A tryptophan lies near a cluster of acidic side chains at this site on CysQ, a bacterial 3'(2'),5'-bisphosphate nucleotidase. The binder is a helical miniprotein of 76 residues.

Target: MTSADIDFDALAAMLAETAQRAGQAIRKIYAGGLQVREKADASPVTDADEAAEKIILADLARVAPNVPVIAEEAVASGSVPATDDVFFLVDPLDGTKEFVRGTGEFTVNIALVHGDIPRFGLILAPALGELFLTIAEDRAVRAEVGTDTVKPLDSVSHEPLQTRDPAPGRLVALASRSHMNETTERFLETHGVTETFQAGSSLKFCRIAQGLADVYPRLGPTCEWDTAAGDAILRAAGGVVLTEDGTPLRYGKAEDGYRNPGFIAWGRQPVQE

Starting binder: MSFIDELSPEDRIVYNHKRRKYRRWLRASNSEELLEMVELLAYMTEVPKARAAFERLEAEGMSAEELYEEFFGPDD

Predicted structure:
Amino acid sequence: MTSADIDFDALAAMLAETAQRAGQAIRKIYAGGLQVREKADASPVTDADEAAEKIILADLARVAPNVPVIAEEAVASGSVPATDDVFFLVDPLDGTKEFVRGTGEFTVNIALVHGDIPRFGLILAPALGELFLTIAEDRAVRAEVGTDTVKPLDSVSHEPLQTRDPAPGRLVALASRSHMNETTERFLETHGVTETFQAGSSLKFCRIAQGLADVYPRLGPTCEWDTAAGDAILRAAGGVVLTEDGTPLRYGKAEDGYRNPGFIAWGRQPVQE
Amino acid sequence: MSFIDELSPEDRIVYNHKRRKYRRWLRASNSEELLEMVELLAYMTEVPKARAAFERLEAEGMSAEELYEEFFGPDD
Repeated sequence: MTSADIDFDALAAMLAETAQRAGQAIRKIYAGGLQVREKADASPVTDADEAAEKIILADLARVAPNVPVIAEEAVASGSVPATDDVFFLVDPLDGTKEFVRGTGEFTVNIALVHGDIPRFGLILAPALGELFLTIAEDRAVRAEVGTDTVKPLDSVSHEPLQTRDPAPGRLVALASRSHMNETTERFLETHGVTETFQAGSSLKFCRIAQGLADVYPRLGPTCEWDTAAGDAILRAAGGVVLTEDGTPLRYGKAEDGYRNPGFIAWGRQPVQE
Repeated sequence: MSFIDELSPEDRIVYNHKRRKYRRWLRASNSEELLEMVELLAYMTEVPKARAAFERLEAEGMSAEELYEEFFGPDD
């Protein structure tokens, strides 16, 4: 696979099944983890994260051995891939809090970055049976894959994703399930946000891409693997992810440890006066 | 007693998971980078007591090195 020619069909077909296998490993532990959360030495979320990562990294090494993979565990093992032009960003289990609390809103995130732009993104919510992914530079879809078996992407129907124009005077924002910081509260006030809506993990990007919400302000630190897949999906659905200074969020910041500044994910950016 | 000992069982699991990953993943060679690691941990866990502890201890003048020890501590 060359850095200039992303085969979206091949990536989508292969990684949809990879993510579902990782999701099965997560779900197996998730179902059991609620039973053991009272034990001091139990770490079901760590087990789920590691199981999913192992599956994803093994498949990527097999099908794309020359494309670097940036994942939390891969960097910790002392492997520092060169990220010149094309690389994967992987978050095997996003939404640790959702996993532990049993809400089901945790996800598997896989992205391919070309240059400093996330060109391919995949988000699977394994407990919800929802798969979101790019299928072309400007097209993303939702697929209902269920929770029981791995389904080939071409065996399920695809719902196109498109952001919406907000209703006049009714901007709907997504917020973390955690307590908001003062900066985020000020953002909501300044933009006249009338309604907030909860979603876990990277599903916030997906809900905007579905046209169900309008903005997601994240005005505190994150890592690139937390945002790249959602950014790609949202971008393909007509949205944009901007830093606070109004420029697109960029990827491949190895010198910054792959950390992001604060950002705002927009379905449609409001017209500036 | 650290704020970690005051966490609910669920919040402690979330916190310790992220702390383990960030300790293994992130590196710092100066005080500014140490502070950024601590801030990342405090906010990315989405555990309110961790964020509150960071804000309180920083306001009390705790150094980046002291904050790192408070949040990351010795390896498990």

All structures are computed, and each effect comes from scoring a predicted interface rather than from measurement. Each mutant is compared with the parent, the best design so far. Mutated residues are the binder's, and the partners they touch are the target's.

## W25F/E46A

Trp25 packs against Glu72, Val75, Trp225 and Gly257 and hydrogen-bonds to the Ala71 backbone, while Glu46 pairs with Arg218. What does W25F/E46A do?

Predicted binding is reduced, with no reliable pose. Phenylalanine lacks the indole NH and alanine the charge, so either loss could matter.

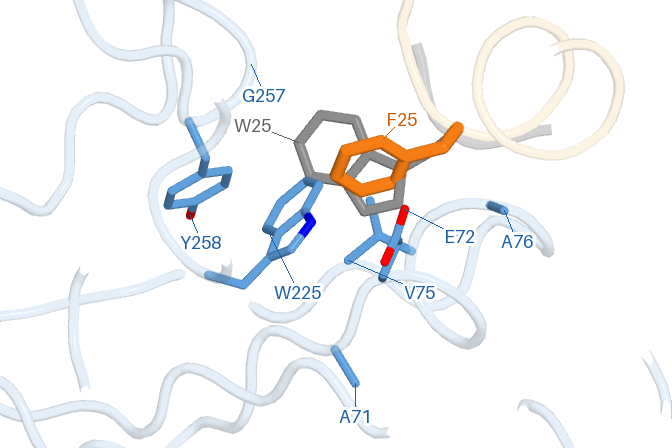
W25F near the target's Ala71, Glu72 and Trp225, with the old side chain gray, the new one orange and target residues blue. These views use one predicted model apiece and draw its polar contacts as dashes; the text counts only contacts that most of the models share.

## W25R/E36T

How does W25R/E36T fare, replacing that tryptophan and Glu36, which forms a salt bridge with Arg259?

Predicted binding is essentially unchanged, and the parent stays. Arg25 packs only on Glu72, though its charge may suit the acidic surroundings. The binder's Glu39 takes over the bridge to Arg259, perhaps compensating for Thr36.

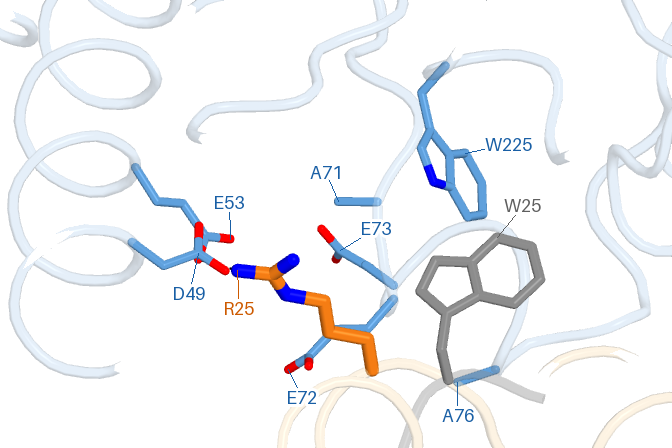
W25R beside the target's Glu72, Glu73 and Trp225.

## R24Q/P48I

Arg24 pairs with Glu73, and Pro48 grazes Lys97. What follows from R24Q/P48I?

The mutant scores far below the parent and cannot be placed confidently. Losing the charge may be responsible, or losing a proline that shapes the start of the binder's third helix.

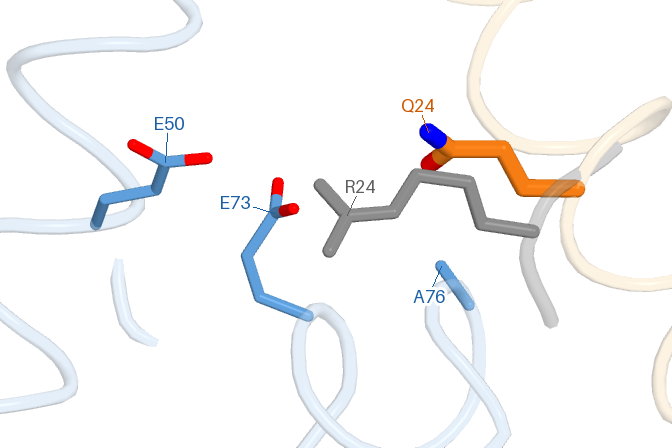
R24Q with the target's Glu50, Glu73 and Ala76.

## R24K/R27L/E46V

R24K/R27L/E46V alters the partners of Glu73 and Arg218, plus Arg27, which has no lasting contact here. How does it compare?

It is a much poorer predicted binder, with an uncertain pose. Keeping a positive charge at 24 is not enough in this combination, though valine also removes the acid facing Arg218.

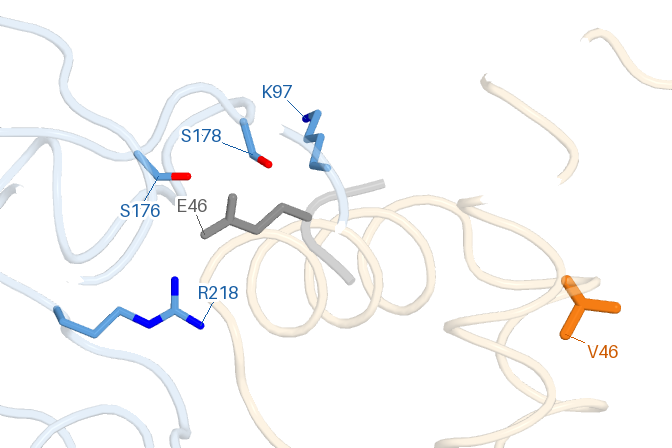
E46V, overlaid on the parent's pose, near the target's Lys97 and Arg218.

## K21A/L40F

Lys21 bridges Asp49 and Glu72, and Leu40 rests on Pro221, Thr222 and Cys223. What is the effect of K21A/L40F?

The score is about level, so the parent is kept. Ala21 still touches Glu72, and Phe40 extends the leucine's contacts to Arg259. Added packing may offset the missing salt bridges.

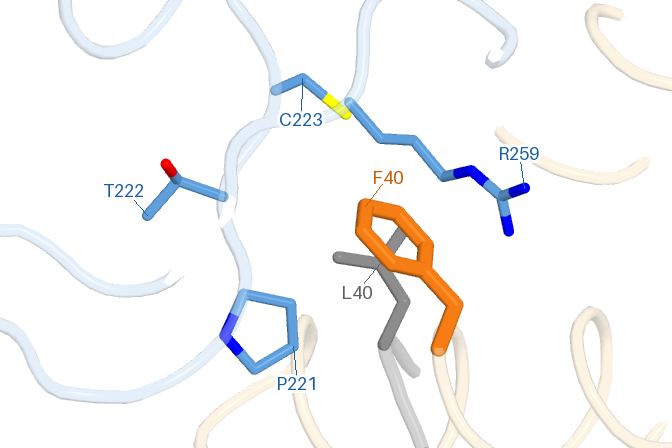
L40F against the target's Pro221, Thr222, Cys223 and Arg259.

## H17K/E36Q

His17 hydrogen-bonds to Thr46 and Asp49 and also packs on Val45 and Thr96. What happens with H17K/E36Q, which changes Arg259's partner too?

The pair is predicted to weaken binding greatly, and no dependable pose emerges. An earlier mutant tolerated losing Glu36, so suspicion falls on the flexible lysine, which may not reproduce the ring's hydrogen bonds.

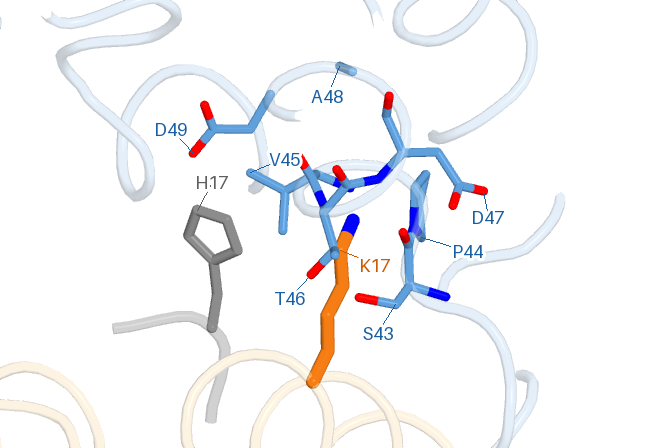
H17K, overlaid on the parent's pose, near the target's Val45, Thr46 and Asp49.

## H17L/W25L/R51T

Arg51 packs on His179 and hydrogen-bonds to its backbone. What if it changes along with the histidine and tryptophan, in H17L/W25L/R51T?

Predicted binding drops sharply, and the placement is unreliable. Leucine side chains cannot hydrogen-bond and threonine is short, so three contact patches may suffer at once.

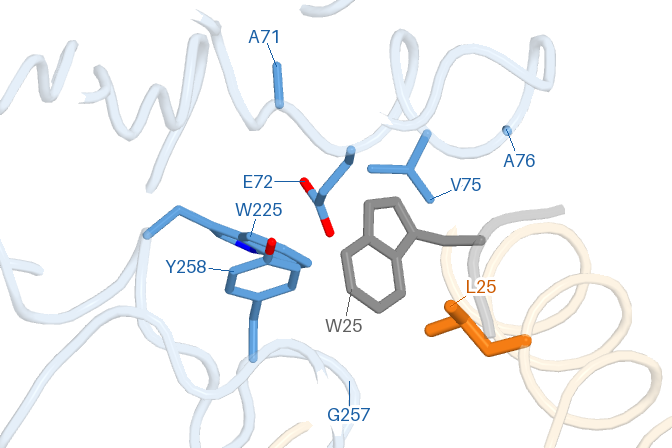
W25L, overlaid on the parent's pose, near the target's Glu72, Val75 and Trp225.

## E58K/D75E

Neither Glu58, in the third helix, nor Asp75, near the C-terminus, holds a steady contact. What does E58K/D75E bring?

It scores far above the parent and replaces it. The new residues make no steady contact either, so the interface does not explain the gain.

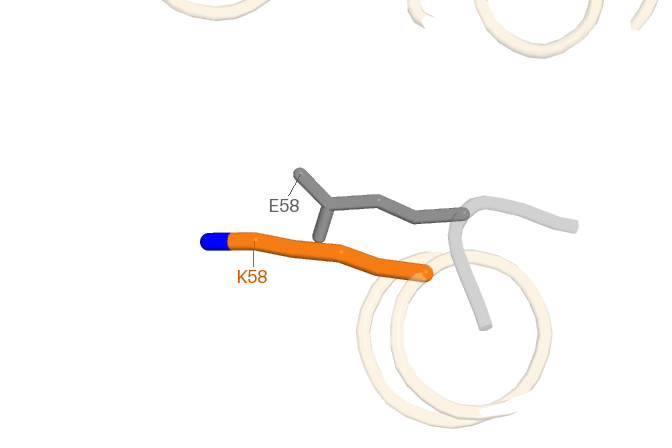
E58K, with no target residue close enough to draw.

## E10D/K21E/L40H

Glu10 touches Val100 and pairs with Arg101, Lys21 now bridges Asp49, Glu72 and Glu73, and Leu40 covers the Pro221 patch. How does E10D/K21E/L40H perform?

Predicted binding is greatly reduced, without a trustworthy pose. Glu21 would face three like charges, a plausible cause, although the shorter Asp10 and more polar His40 may contribute.

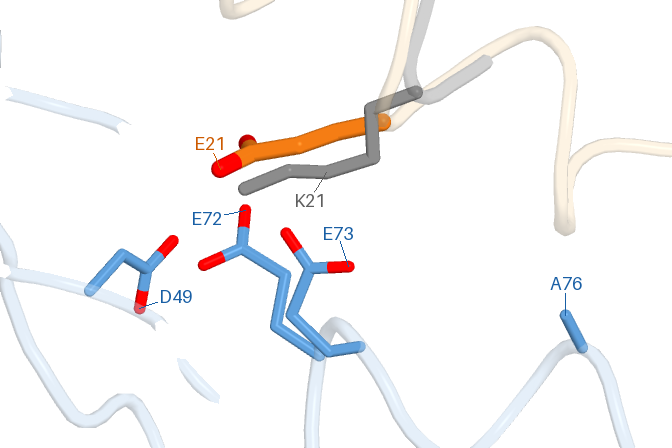
K21E facing the target's Asp49, Glu72 and Glu73.

## H17F/L26M/M37K

His17 bonds to Thr46 and Asp49, Leu26 has no stable partner, and Met37 brushes Arg259. Where does H17F/L26M/M37K land?

It lands below the parent. Phe17 packs on Ala42, Val45, Thr46 and Thr96 but loses both hydrogen bonds, suggesting that a ring alone is insufficient. The other two positions contribute little contact.

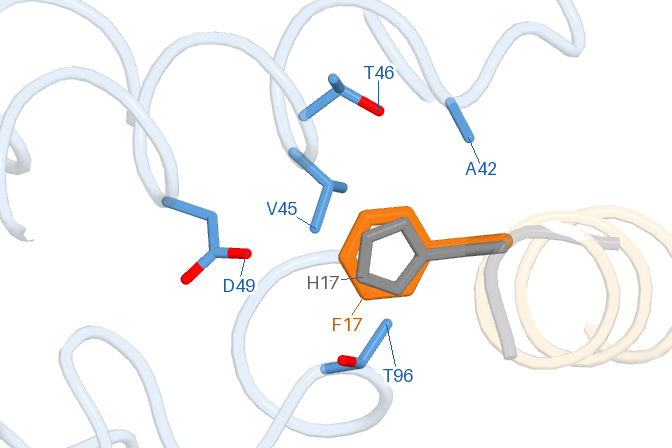
H17F among the target's Ala42, Val45, Thr46, Asp49 and Thr96.

## M44Q/A52D

Met44 lies against Thr222, while Ala52 has no regular contact. What comes of M44Q/A52D?

Predicted binding is improved, and this becomes the parent. Gln44 keeps the packing and adds hydrogen bonds to Arg218 and Asp226. An amide can both donate and accept, which probably suits these opposite charges. Asp52 gains no partner, but an indirect role remains possible.

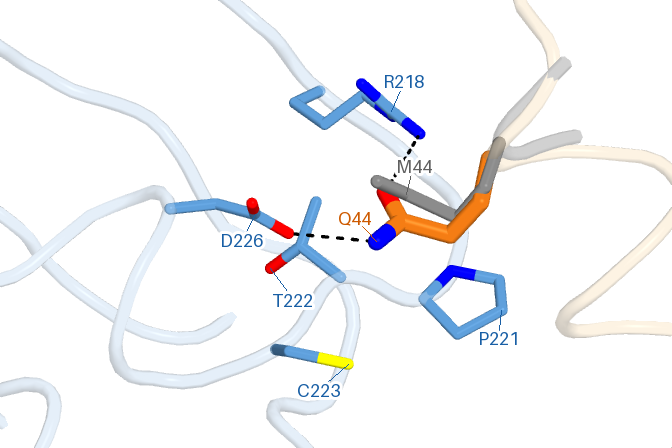
M44Q near the target's Arg218, Thr222 and Asp226.

## H17E/R51I

His17 still bonds to Thr46 and Asp49, and Arg51 reaches the His179 backbone and Asn181. What does H17E/R51I yield?

The result is a far poorer predicted binder. Glu17 keeps the bond to Thr46 but sits near Asp49 and Glu73, where repulsion is likely. Ile51 only skims Ser178 and His179.

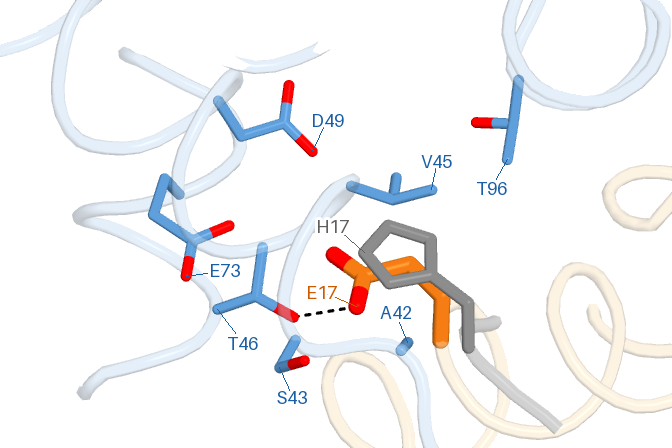
H17E near the target's Thr46, Asp49 and Glu73.

## W25M/V47S/R51F

In this parent Trp25 packs on Val75, Ala76, Cys223 and Trp225, Val47 lacks a steady partner, and Arg51 meets His179 and Asn181. How does W25M/V47S/R51F do?

The trio is predicted to strengthen binding and is carried forward. Met25 fits against Glu72, Val75, Ala76 and Trp225, Phe51 lies on Met180 and Asn181, and Ser47 stays unpaired. Better nonpolar packing may explain the gain, though no single mutation can be credited. The binder's Gln44 loses its bond to Arg218.

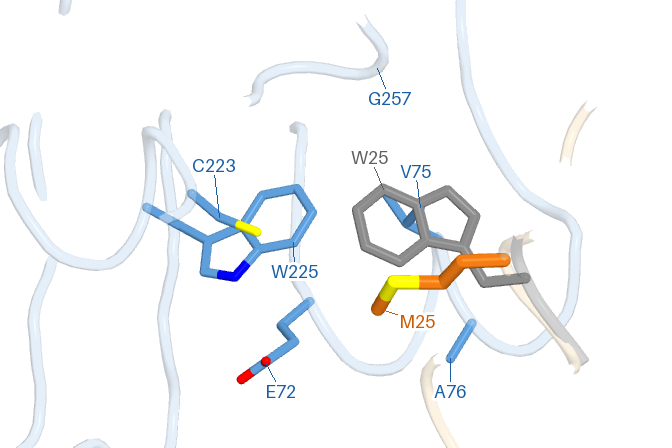
W25M among the target's Glu72, Val75, Ala76 and Trp225.

## R27K/L40F

Arg27 now hydrogen-bonds to the Glu255 backbone and packs on Gly257, while Leu40 remains on Pro221, Thr222 and Cys223. What does R27K/L40F change?

Predicted binding is reduced. Lys27 holds no lasting contact, whereas Phe40 keeps the leucine's partners. Since L40F was tolerated in an earlier combination, the lost arginine is the likelier cause.

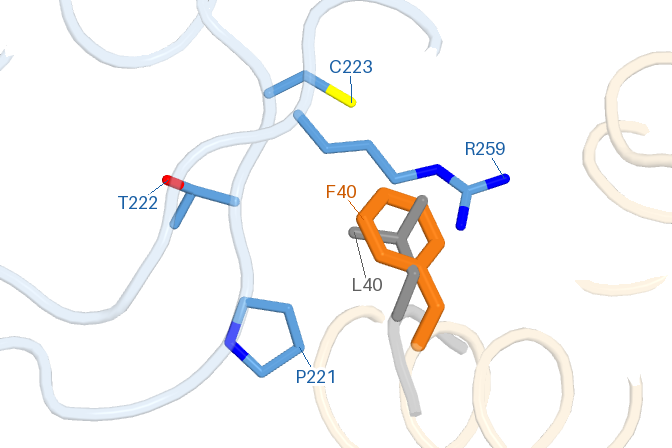
L40F beside the target's Pro221, Thr222, Cys223 and Arg259.

## What the predictions favor

The best design combines E58K/D75E, M44Q/A52D and W25M/V47S/R51F. It scores far above the start, with a confidently predicted interface.

Final binder: MSFIDELSPEDRIVYNHKRRKYRRMLRASNSEELLEMVELLAYQTESPKAFDAFERLKAEGMSAEELYEEFFGPED

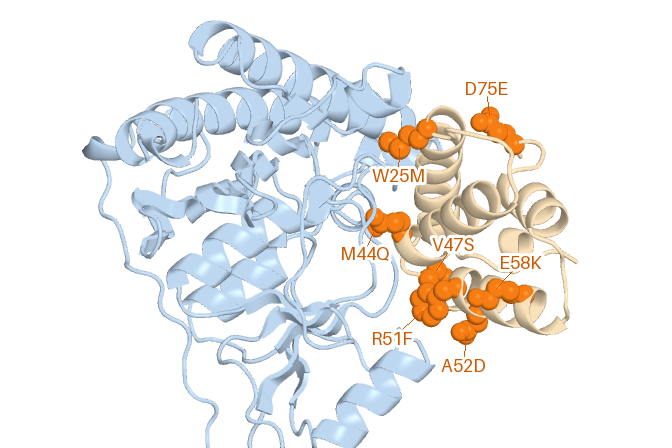
The final complex, with the target pale blue, the binder pale orange and the changed side chains as orange spheres.

Every mutant changed several residues, so these preferences are inferences. On the first helix, the predictions favor histidine at 17, hydrogen-bonded to the target's Thr46 and Asp49; all four replacements came in poorer mutants. Lys21 and Arg24 suit the acidic region around the target's Glu72 and Glu73, although alanine at 21 was tolerated. Methionine at 25 fits beside the target's Trp225, and arginine at 27 reaches its Glu255 backbone.

Further along the binder, the predictions favor a hydrophobic residue at 40 on the target's Pro221 patch, glutamine at 44 toward its Asp226, and phenylalanine at 51 against its Met180. They argue against acids at 17 or 21 and, less certainly, against replacing the binder's Arg24 or Glu46.